The site on cytochrome c oxidase subunit 2 posed a problem of mixed chemistry. Built mostly from loops and strands, it set small apolar side chains and a tyrosine among polar groups, an aspartate and exposed backbone. An antibody Fv had to cover the apolar surface while leaving the polar atoms with partners.

Target sequence: MKWLWLGVAAAAGLAAGCGAASSGGNTAPPADAVKVNVEASNWKWTIDKTTFKVGQPIDFRVRATEGAHGFSIAGTNINQTVAQGQDPVDVVWKPDKPGTYTIQCDVYCGTGHGSMQTQITVTP

Starting Fv: VH: QVQLVQSGAEVKKPGASVKVSCKASGYTSTRHSTNWVRQAPGQGLEWMGDIYDFVPYAQYDKKFQGRVTMTRDTSISTAYMELSRLRSDDTAVYYCARMPVRTNLPKGMQVWGQGTTVTVSS VL: DIQMTQSPSFLSASVGDRVTITCRASQGIESYLAWYQQKPEKAPKRLIYAASKLSSGVPSRFSGSGSGTEFTLTISSLQPEDFATYYCQQDFDQYRTFGQGTKLEIK

Predicted complex (target, then binder):
């Protein structure tokens, strides 16, 4: 299955001084990204680091051990589907505002779907 | 608007396998599952399983576990259901149906194929 | 496994009658229930989803209610084209179990 739907912020803009730095094609995680393992089971997110700083790129390595789930960060365009039996998927996010963010499931995944969420914190 | 078009009727002998196709056309959404539902002559609807459009994940009712395989070919927007070791009581109309799964509110099976008659006889 | 039981299995009614079909779940399913209409030799058509929400294009004489274990489909004034078999279906536990159906004949 080819990821073609990652409709994340299309930054590439004509800007005075600084155009979009990124040209499509290669989207390897930034070298300075904090790597974070994220695991979906029925019905829980397990995350090995939950506190981050504004401006720090985060490389979420997302996988499912059970079922199919949608990794979503509320209030952002981050949305990645994962299912059991697949290799982990890298999801890169660079938070630009401090706050508490909810990680939730946006693919209906059964009886625990409505409670399948956890929180992460972004500090100044 | 989405339409589901299924492969044509099949006549099989006991012990054989059948593979039914279900092609989606007209409109695409990446957040659905394709469900397979069968109906024996004069009987009710029986859910067999589903496969997600956007990840290689299928789940089966336990009655069919071990005899059914659901697959998809995303390049041609087609789902498949294969039922093996057929017996006479597998004679039925087999339907595919699409159900949205990107939702907190289950919406049921919105779009149905026309059905595929499979007859299993000696 | 969640079992869905419809009643009655068979119903005969006249044009203009109010008809009620019930569906009982073997355990609580909240509002995760859909109703389908199936005419002879045709695929089912979704009437109601989420227990009470009317599908687009379905006449307003159809309504659904209930939650938990008890659900109803009501046809407020039966029309000749409502001759069909009606099925409930749950989607609470990811296994989409159907009731056995209710055949409605118009007399």
């Amino acid at each position: 299955m080819k990821w073609l739907w990652l409709g994340v912020a299309a930054a590439a803009g004509l800007a005075a001084g600084c155009g979009a730095a990124s040209s499509g094609g290669n989207t390897a995680p930034p070298a300075d990204a904090v790597k974070v393992n994220v695991e979906a089971s029925n019905w829980k997110w397990t995350i090995d680091k939950t506190t981050f700083k504004v401006g720090q790129p985060i490389d979420f390595r997302v996988r499912a051990t059970e079922g199919a789930h949608g990794f979503s960060i509320a209030g952002t365009n981050i949305n990645q589907t994962v299912a059991q039996g697949q290799d982990p998927v890298d999801v890169v996010w660079k938070p630009d505002k401090p706050g508490t963010y909810t990680i939730q499931c946006d693919v209906y995944c059964g009886t625990g779907h409505g409670s399948m969420q956890t929180q992460i914190t972004v500090t100044p | 608007q989405v339409q589901l078009v299924q492969s044509g009727a099949e006549v099989k002998k006991p012990g054989a396998s059948v593979k039914v196709s279900c092609k989606a056309s007209g409109y695409t959404s990446t957040r659905h599952s394709t469900n397979w539902v069968r109906q024996a002559p004069g009987q009710g609807l029986e859910w067999m399983g589903d496969i997600y459009d956007f990840v290689p994940y299928a789940q089966y009712d336990k009655k069919f576990q071990g005899r059914v395989t659901m697959t998809r070919d995303t390049s041609i927007s087609t789902a498949y259901m294969e039922l093996s070791r057929l017996r006479s009581d597998d004679t039925a109309v087999y339907y595919c149906a699409r159900m949205p799964v990107r939702t907190n509110l289950p919406k049921g099976m919105q779009v149905w194929g026309q059905g595929t008659t499979v007859t299993v006889s000696s | 496994d969640i079992q869905m039981t419809q009643s009655p299995s068979f119903l005969s009614a006249s044009v203009g009658d109010r008809v009620t079909i019930t569906c009982r779940a073997s355990q609580g399913i909240e509002s995760y229930l859909a109703w389908y209409q199936q005419k002879p030799e045709k695929a089912p058509k979704r009437l109601i989803y989420a227990a009470s929400k009317l599908s687009s294009g379905v006449p307003s004489r159809f309504s659904g209610s209930g939650s938990g274990t008890e659900f109803t489909l009501t046809i407020s004034s039966l029309q000749p084209e409502d001759f069909a078999t009606y099925y409930c279906q749950q989607d609470f536990d990811q296994y989409r179990t159907f009731g056995q159906g209710t055949k409605l004949e118009i007399k």

All structures and outcomes here were computed, and none was confirmed by experiment. Numbering is sequential along each chain; binder residues carry VH or VL, and residues without a prefix belong to the target.

In the starting model, CDR-H2 lay across the surface around Ala68 and Ala83. CDR-H3 reached Asp106, Tyr108 and His113, while VL met the loop from Tyr108 to Thr111. This Fv was the first template, and a design replaced the template only if predicted to bind better.

## Design 1: VH Y57E and VL Y32L

With VH Y57E and VL Y32L, the binder was expected to bind less tightly. VH Tyr57 had covered Gly67, Ala68, Ala83 and Gln84, and VL Tyr32 had rested against Tyr108. The mutant could not be placed reliably. A carboxylate seemed a poor substitute for a ring on that uncharged patch, but either mutation could have been responsible.

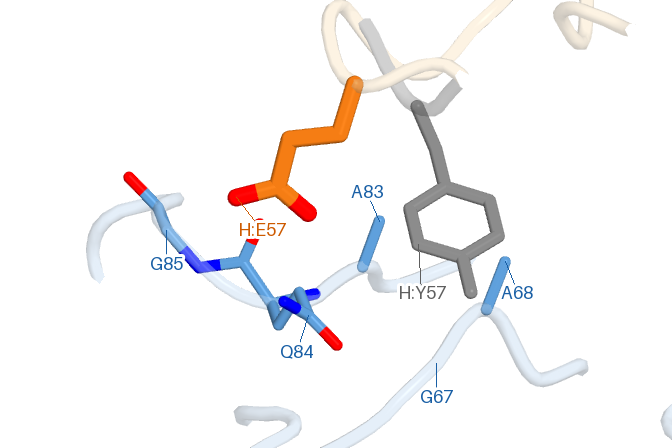
VH Y57E is laid onto the template's pose near target Gly67, Ala68, Ala83, Gln84 and Gly85, with the old side chain gray, the new one orange and target residues blue. Here and below, any dashes link polar atoms that lie close in one sampled model; the description keeps to bonds found in a majority of the models.

## Design 2: VH Y57R and R102K

When VH Y57R and R102K were introduced, binding was predicted to weaken. The residues replaced had supplied the ring over Ala68 and a salt bridge to Asp106, and again no trustworthy pose emerged. Lysine preserved the charge but not arginine's branched head, so neither change could be assumed harmless.

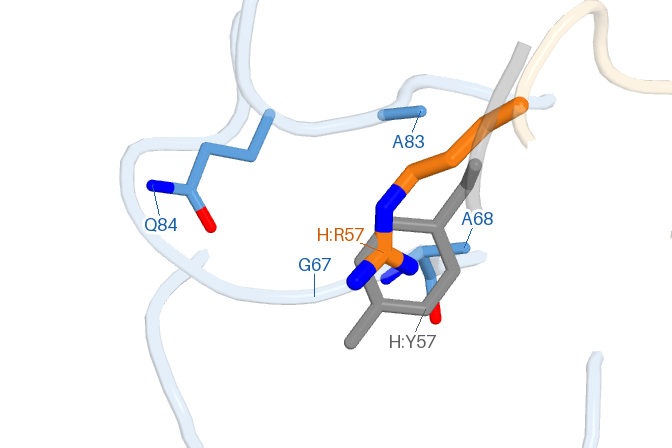
VH Y57R is shown with target Gly67, Ala68, Ala83 and Gln84.

## Design 3: VH R102H and VL D91Y

VH R102H with VL D91Y was likely an improvement. VH His102 only grazed Asp106, and VH Arg31 took over the salt bridge. VL Tyr91 kept the hydrogen bond to Tyr108, which came from its backbone and needed no particular side chain, while VL Gln94 lost its packing against Cys109 and Gly110. These contacts did not reveal which mutation helped, and both entered the template.

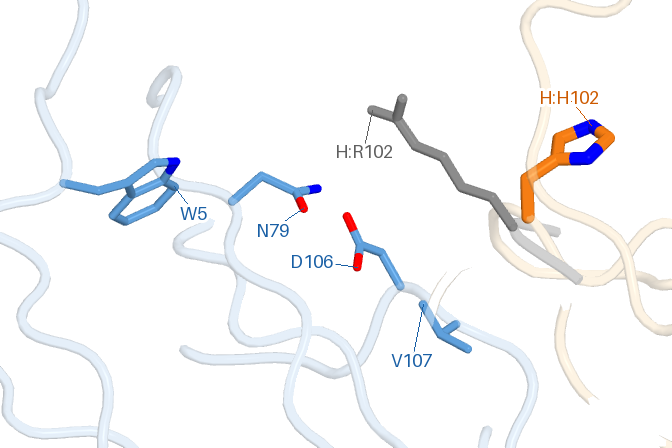
VH R102H is shown with target Trp5, Asn79, Asp106 and Val107.

## Design 4: VH L105D

With VH L105D, the binder was expected to bind about as tightly as the template. Neither leucine nor aspartate made lasting contact with the target, which probably explained why this CDR-H3 position tolerated such different chemistry. Leucine was retained.

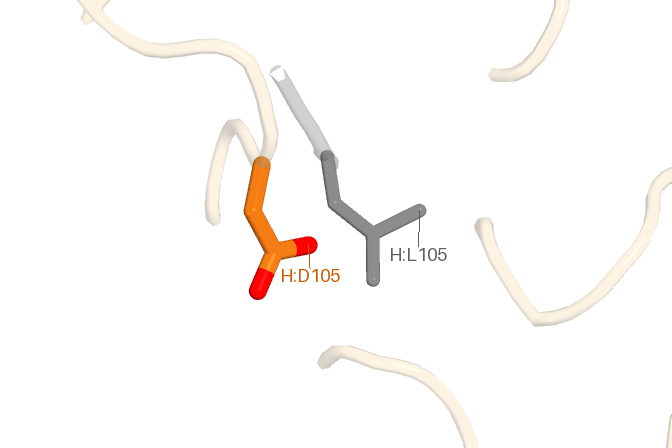
VH L105D is shown with no target residue near enough to draw.

## Design 5: VH Y57H and V101W

Introducing VH Y57H and V101W was predicted to weaken binding severely. In the template, VH Tyr57 lay over Gly67, Ala68 and Gln84, and VH Val101 shared a backbone hydrogen bond with Tyr108. The mutant had no dependable pose. Histidine may have covered too little, or tryptophan may have crowded the backbone pairing; their effects could not be separated.

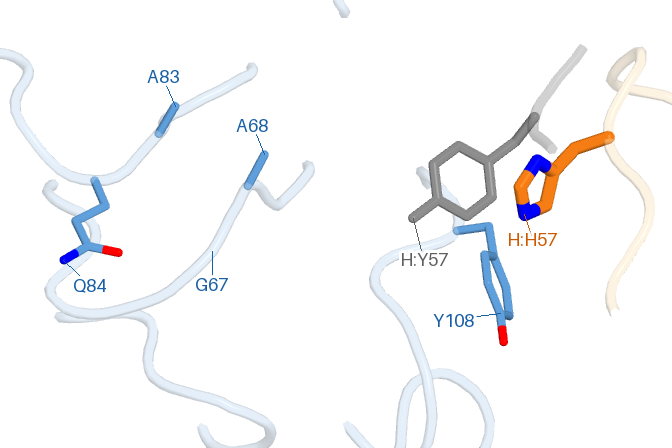
VH Y57H is shown with target Gly67, Ala68, Ala83, Gln84 and Tyr108.

## Design 6: VH H102R

The reversion VH H102R was likely a gain, and it became the template. Where histidine had brushed Asp106, arginine now hydrogen-bonded to Asn79 and leaned on Thr81 in a shifted pose. VH Val55 gained Thr81 and VH Tyr57 regained Ala83, although VH Arg31 let go of Asn79 and Asp106, and VH Tyr52 left Val107.

This design differed from the start only by VL D91Y. That mutation therefore appeared to have driven the earlier gain, masking a cost from the histidine.

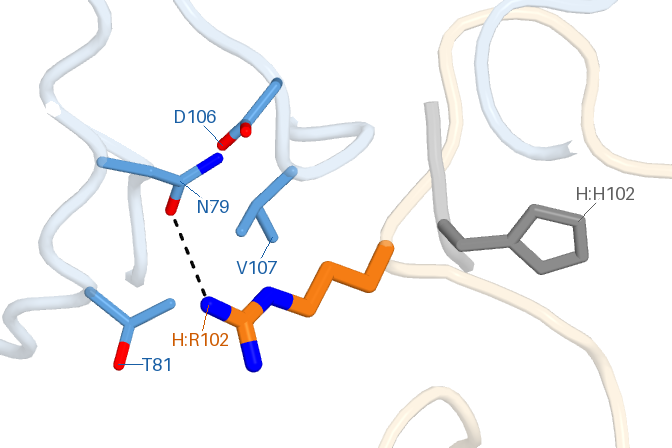
VH H102R is shown with target Asn79, Thr81, Asp106 and Val107, with the old binder laid onto the new pose.

## Design 7: VH V101Y

With VH V101Y, the binder was expected to hold the target less tightly. The new ring packed against Tyr108, but valine's backbone hydrogen bond to that residue disappeared. As the pose moved, VH Thr103 lost its backbone pairing with Asp106, and VH Arg102 left Asn79 and Thr81. The larger side chain seemed to have pushed CDR-H3 out of register, and new packing of VH Asn104 against Asp106 did not compensate.

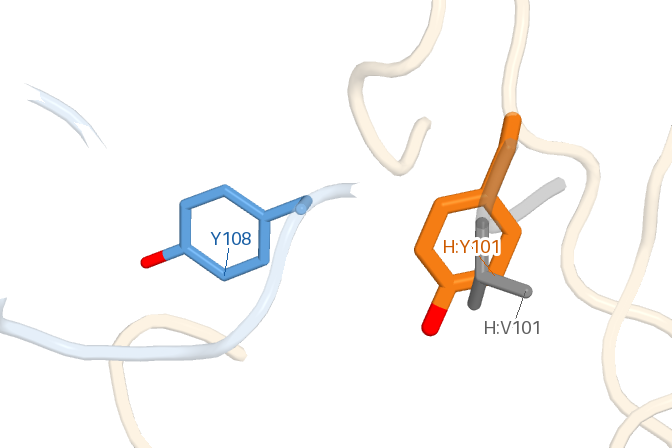
VH V101Y is shown beside target Tyr108, with the old binder laid onto the new pose.

## Design 8: VL Y32H and F92S

When VL Y32H and F92S were introduced, predicted binding weakened. VL His32 still lay against Tyr108 and added a hydrogen bond to it, as did the backbone of VL Tyr91. VL Ser92 kept its backbone bond to Tyr108 but replaced phenylalanine's packing on Thr111 with hydrogen bonds. Polar groups must give up water to form such bonds, so these may have been worth less than the larger aromatic surfaces. Neither mutation was tested alone.

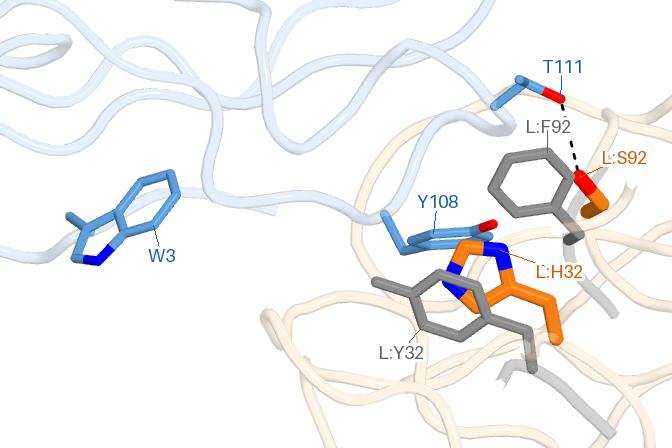
VL F92S and Y32H are shown with target Trp3, Tyr108 and Thr111.

## Design 9: VH R102Q and N104R

VH R102Q with N104R was likely a setback. VH Gln102 hydrogen-bonded to Asn79 and Asp106 but lacked arginine's packing against Thr81. VH Arg104 exchanged asparagine's bond to His113 for contact with target Gln104 and bonds to the backbone of Cys105 and Gly114. VH Tyr52 and VH Met99 gained contacts around Tyr108, while VL Tyr32 lost that residue and VH Tyr57 lost Ala83. The new interactions apparently did not repay those displaced, though the loss could not be assigned to one mutation.

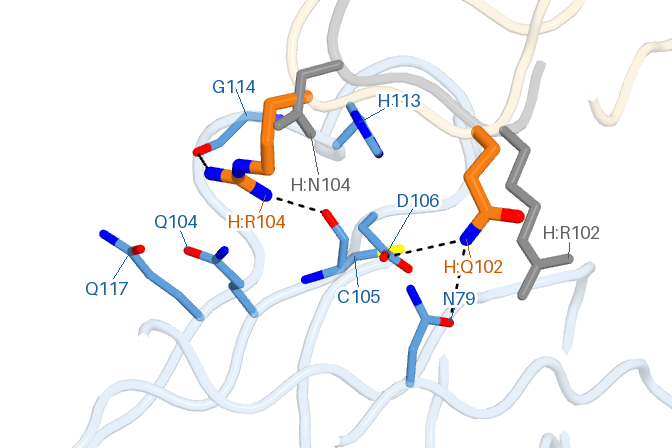
VH N104R and R102Q are shown with target Asn79, Gln104, Cys105, Asp106, His113 and Gly114.

## Design 10: VH S29F and VL Q94V

With VH S29F and VL Q94V, the binder was expected to bind far more tightly, and both joined the template. VL Gln94 had by then only skimmed Trp43, whereas valine settled against Cys109. The pose shifted, and VL Asp93 came to rest on Thr111. A compact apolar side chain plausibly suited the cysteine better than a flexible amide. VH position 29 made no stable target contact as serine or phenylalanine, but an indirect contribution through the shape of CDR-H1 remained possible.

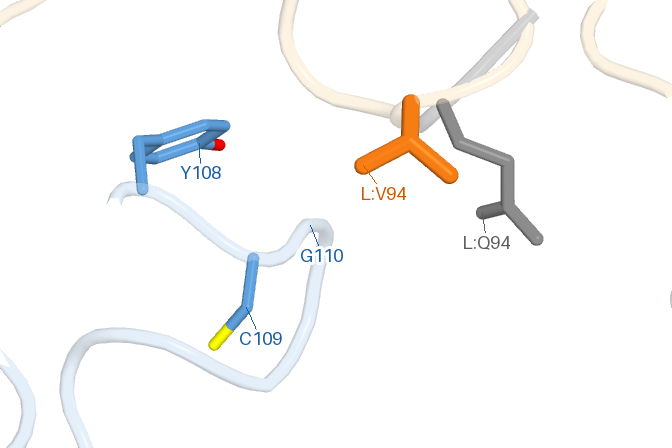
VL Q94V is shown with target Tyr108, Cys109 and Gly110, with the old binder laid onto the new pose.

## Design 11: VH T103M

Introducing VH T103M left predicted binding about the same. Threonine had paired its backbone with those of Asp106 and Tyr108; methionine kept the first bond and added packing against Asn79. In the altered pose VH Arg102 reached Val107, but VH Val55 lost Val82 and VH Asn104 lost His113. The changes seemed to cancel, and threonine stayed.

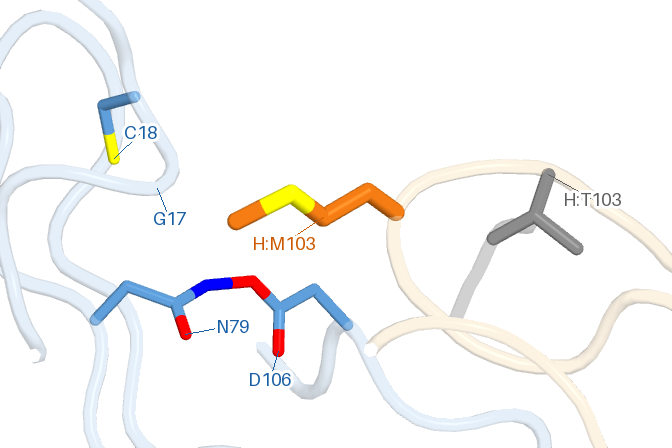
VH T103M is shown with target Gly17, Cys18, Asn79 and Asp106, with the old binder laid onto the new pose.

## Design 12: VH P106F

VH P106F was likely a step backward. Both residues packed against Tyr108, but the pose moved, taking VH Arg102 off Asn79 and Thr81 and breaking the backbone bond between VH Thr103 and Tyr108. New hydrogen bonds ran from VH Arg31 to Asn79 and from VH Thr103 to Asp106 and His113. Proline's rigidity may have held the loop in a more favorable shape.

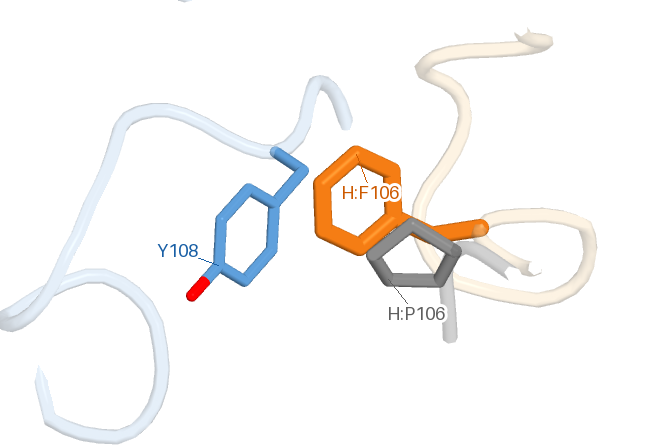
VH P106F is shown beside target Tyr108.

## Design 13: VL Y91Q and Y95R

With VL Y91Q and Y95R, the binder was expected to bind less tightly. VL position 91 had only marginal contact with Tyr108 before and after, and VL position 95 had no persistent partner on the target. The effect looked indirect: packing was lost between VH Val55 and Val82, VH Arg102 and Thr81, and VL Asp93 and Thr111.

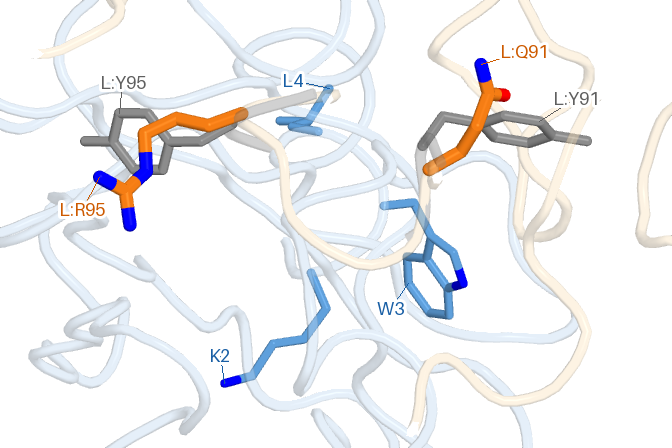
VL Y95R and Y91Q are shown with target Lys2, Trp3 and Leu4.

## Design 14: VH F54Y and R102K

When VH F54Y and R102K were introduced, binding was predicted to weaken. VH Phe54 had spanned Thr81 and Val107, but tyrosine kept only Thr81. Lysine retained the bond to Asn79, traded packing on Thr81 for a hydrogen bond, and formed a salt bridge with Asp106. The pose shifted and VH Val55 lost Val82. For the pair together, lost packing seemed to outweigh the added polar contacts.

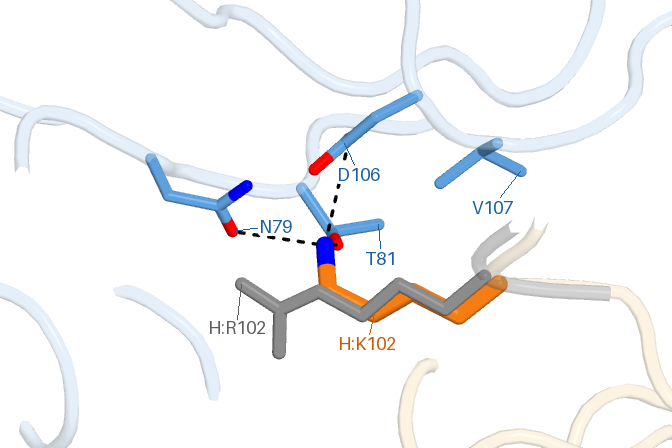
VH R102K is shown with target Asn79, Thr81, Asp106 and Val107.

## Design 15: VL Y95R

VL Y95R alone was likely a wash and was not kept. Neither side chain engaged the target steadily. This pointed to VL Y91Q, alone or in combination, as the liability in design 13, perhaps because the ring of VL Tyr91 supported the surrounding loops.

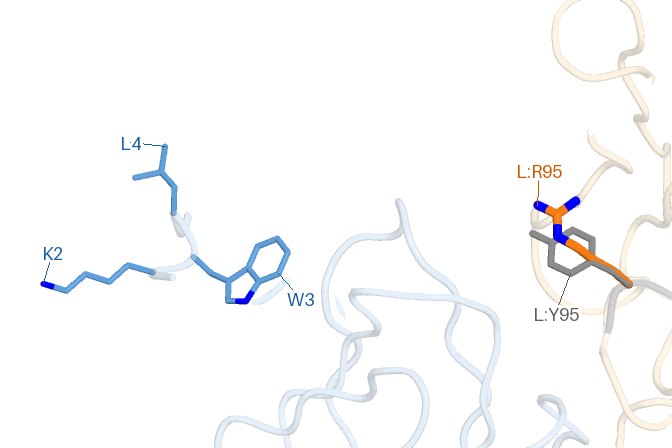
VL Y95R is shown with target Lys2, Trp3 and Leu4.

## Design 16: VH R102Q

With VH R102Q, the binder was expected to bind more weakly. Arginine's hydrogen bond to Asn79 and packing against Thr81 gave way, in a shifted pose, to glancing contact with Asn79, Asp106 and Val107. Glutamine had bonded to Asn79 in design 9, but in neither design did it pack against Thr81, suggesting that it could not do both of arginine's jobs.

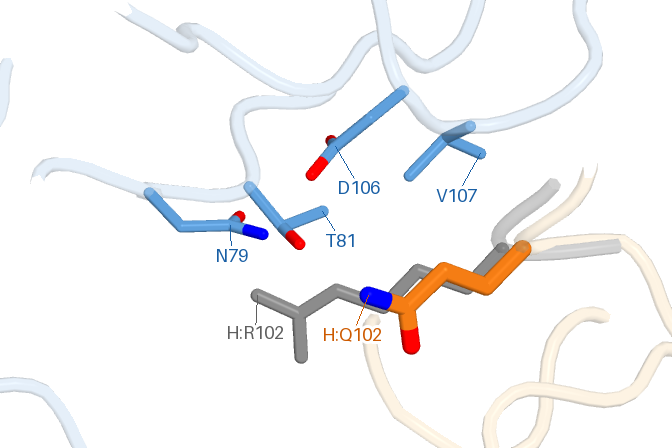
VH R102Q is shown with target Asn79, Thr81, Asp106 and Val107.

## What the predictions favored

Design 10 was the best overall, carrying VH S29F, VL D91Y and VL Q94V. It was predicted to bind far better than the start, through a confidently modelled interface.

Final Fv: VH: QVQLVQSGAEVKKPGASVKVSCKASGYTFTRHSTNWVRQAPGQGLEWMGDIYDFVPYAQYDKKFQGRVTMTRDTSISTAYMELSRLRSDDTAVYYCARMPVRTNLPKGMQVWGQGTTVTVSS VL: DIQMTQSPSFLSASVGDRVTITCRASQGIESYLAWYQQKPEKAPKRLIYAASKLSSGVPSRFSGSGSGTEFTLTISSLQPEDFATYYCQQYFDVYRTFGQGTKLEIK

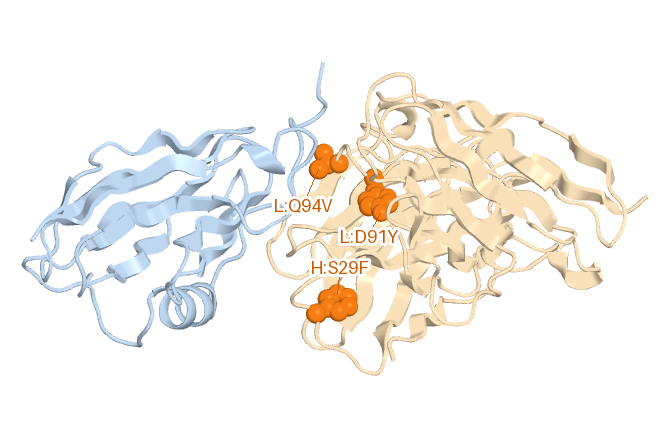
The whole final complex is shown with the target pale blue, the binder pale orange and the side chains that differ from the start as orange spheres.

The predictions favored an aromatic and apolar CDR-H2, with VH Phe54 across Thr81 and Val107, VH Val55 along Thr81 to Ala83, and VH Tyr57 over the Ala68 patch. Every design replacing VH Tyr57 lost a reliable pose, although each carried a second mutation.

In CDR-H3 they favored backbone pairing with Asp106 and Tyr108 through VH Val101 and VH Thr103, with VH Pro106 alongside. At VH position 102, arginine combined hydrogen bonding with packing and outperformed histidine and glutamine. In VL, the preferred set was aromatic residues at 32, 91 and 92 and a small apolar one at 94, around the loop from Tyr108 to Thr111.

VH positions 103 and 105 and VL position 95 each tolerated the one substitution tried. The predictions argued against large rings at VH positions 101 and 106, and against giving up close packing merely to add hydrogen bonds or a salt bridge.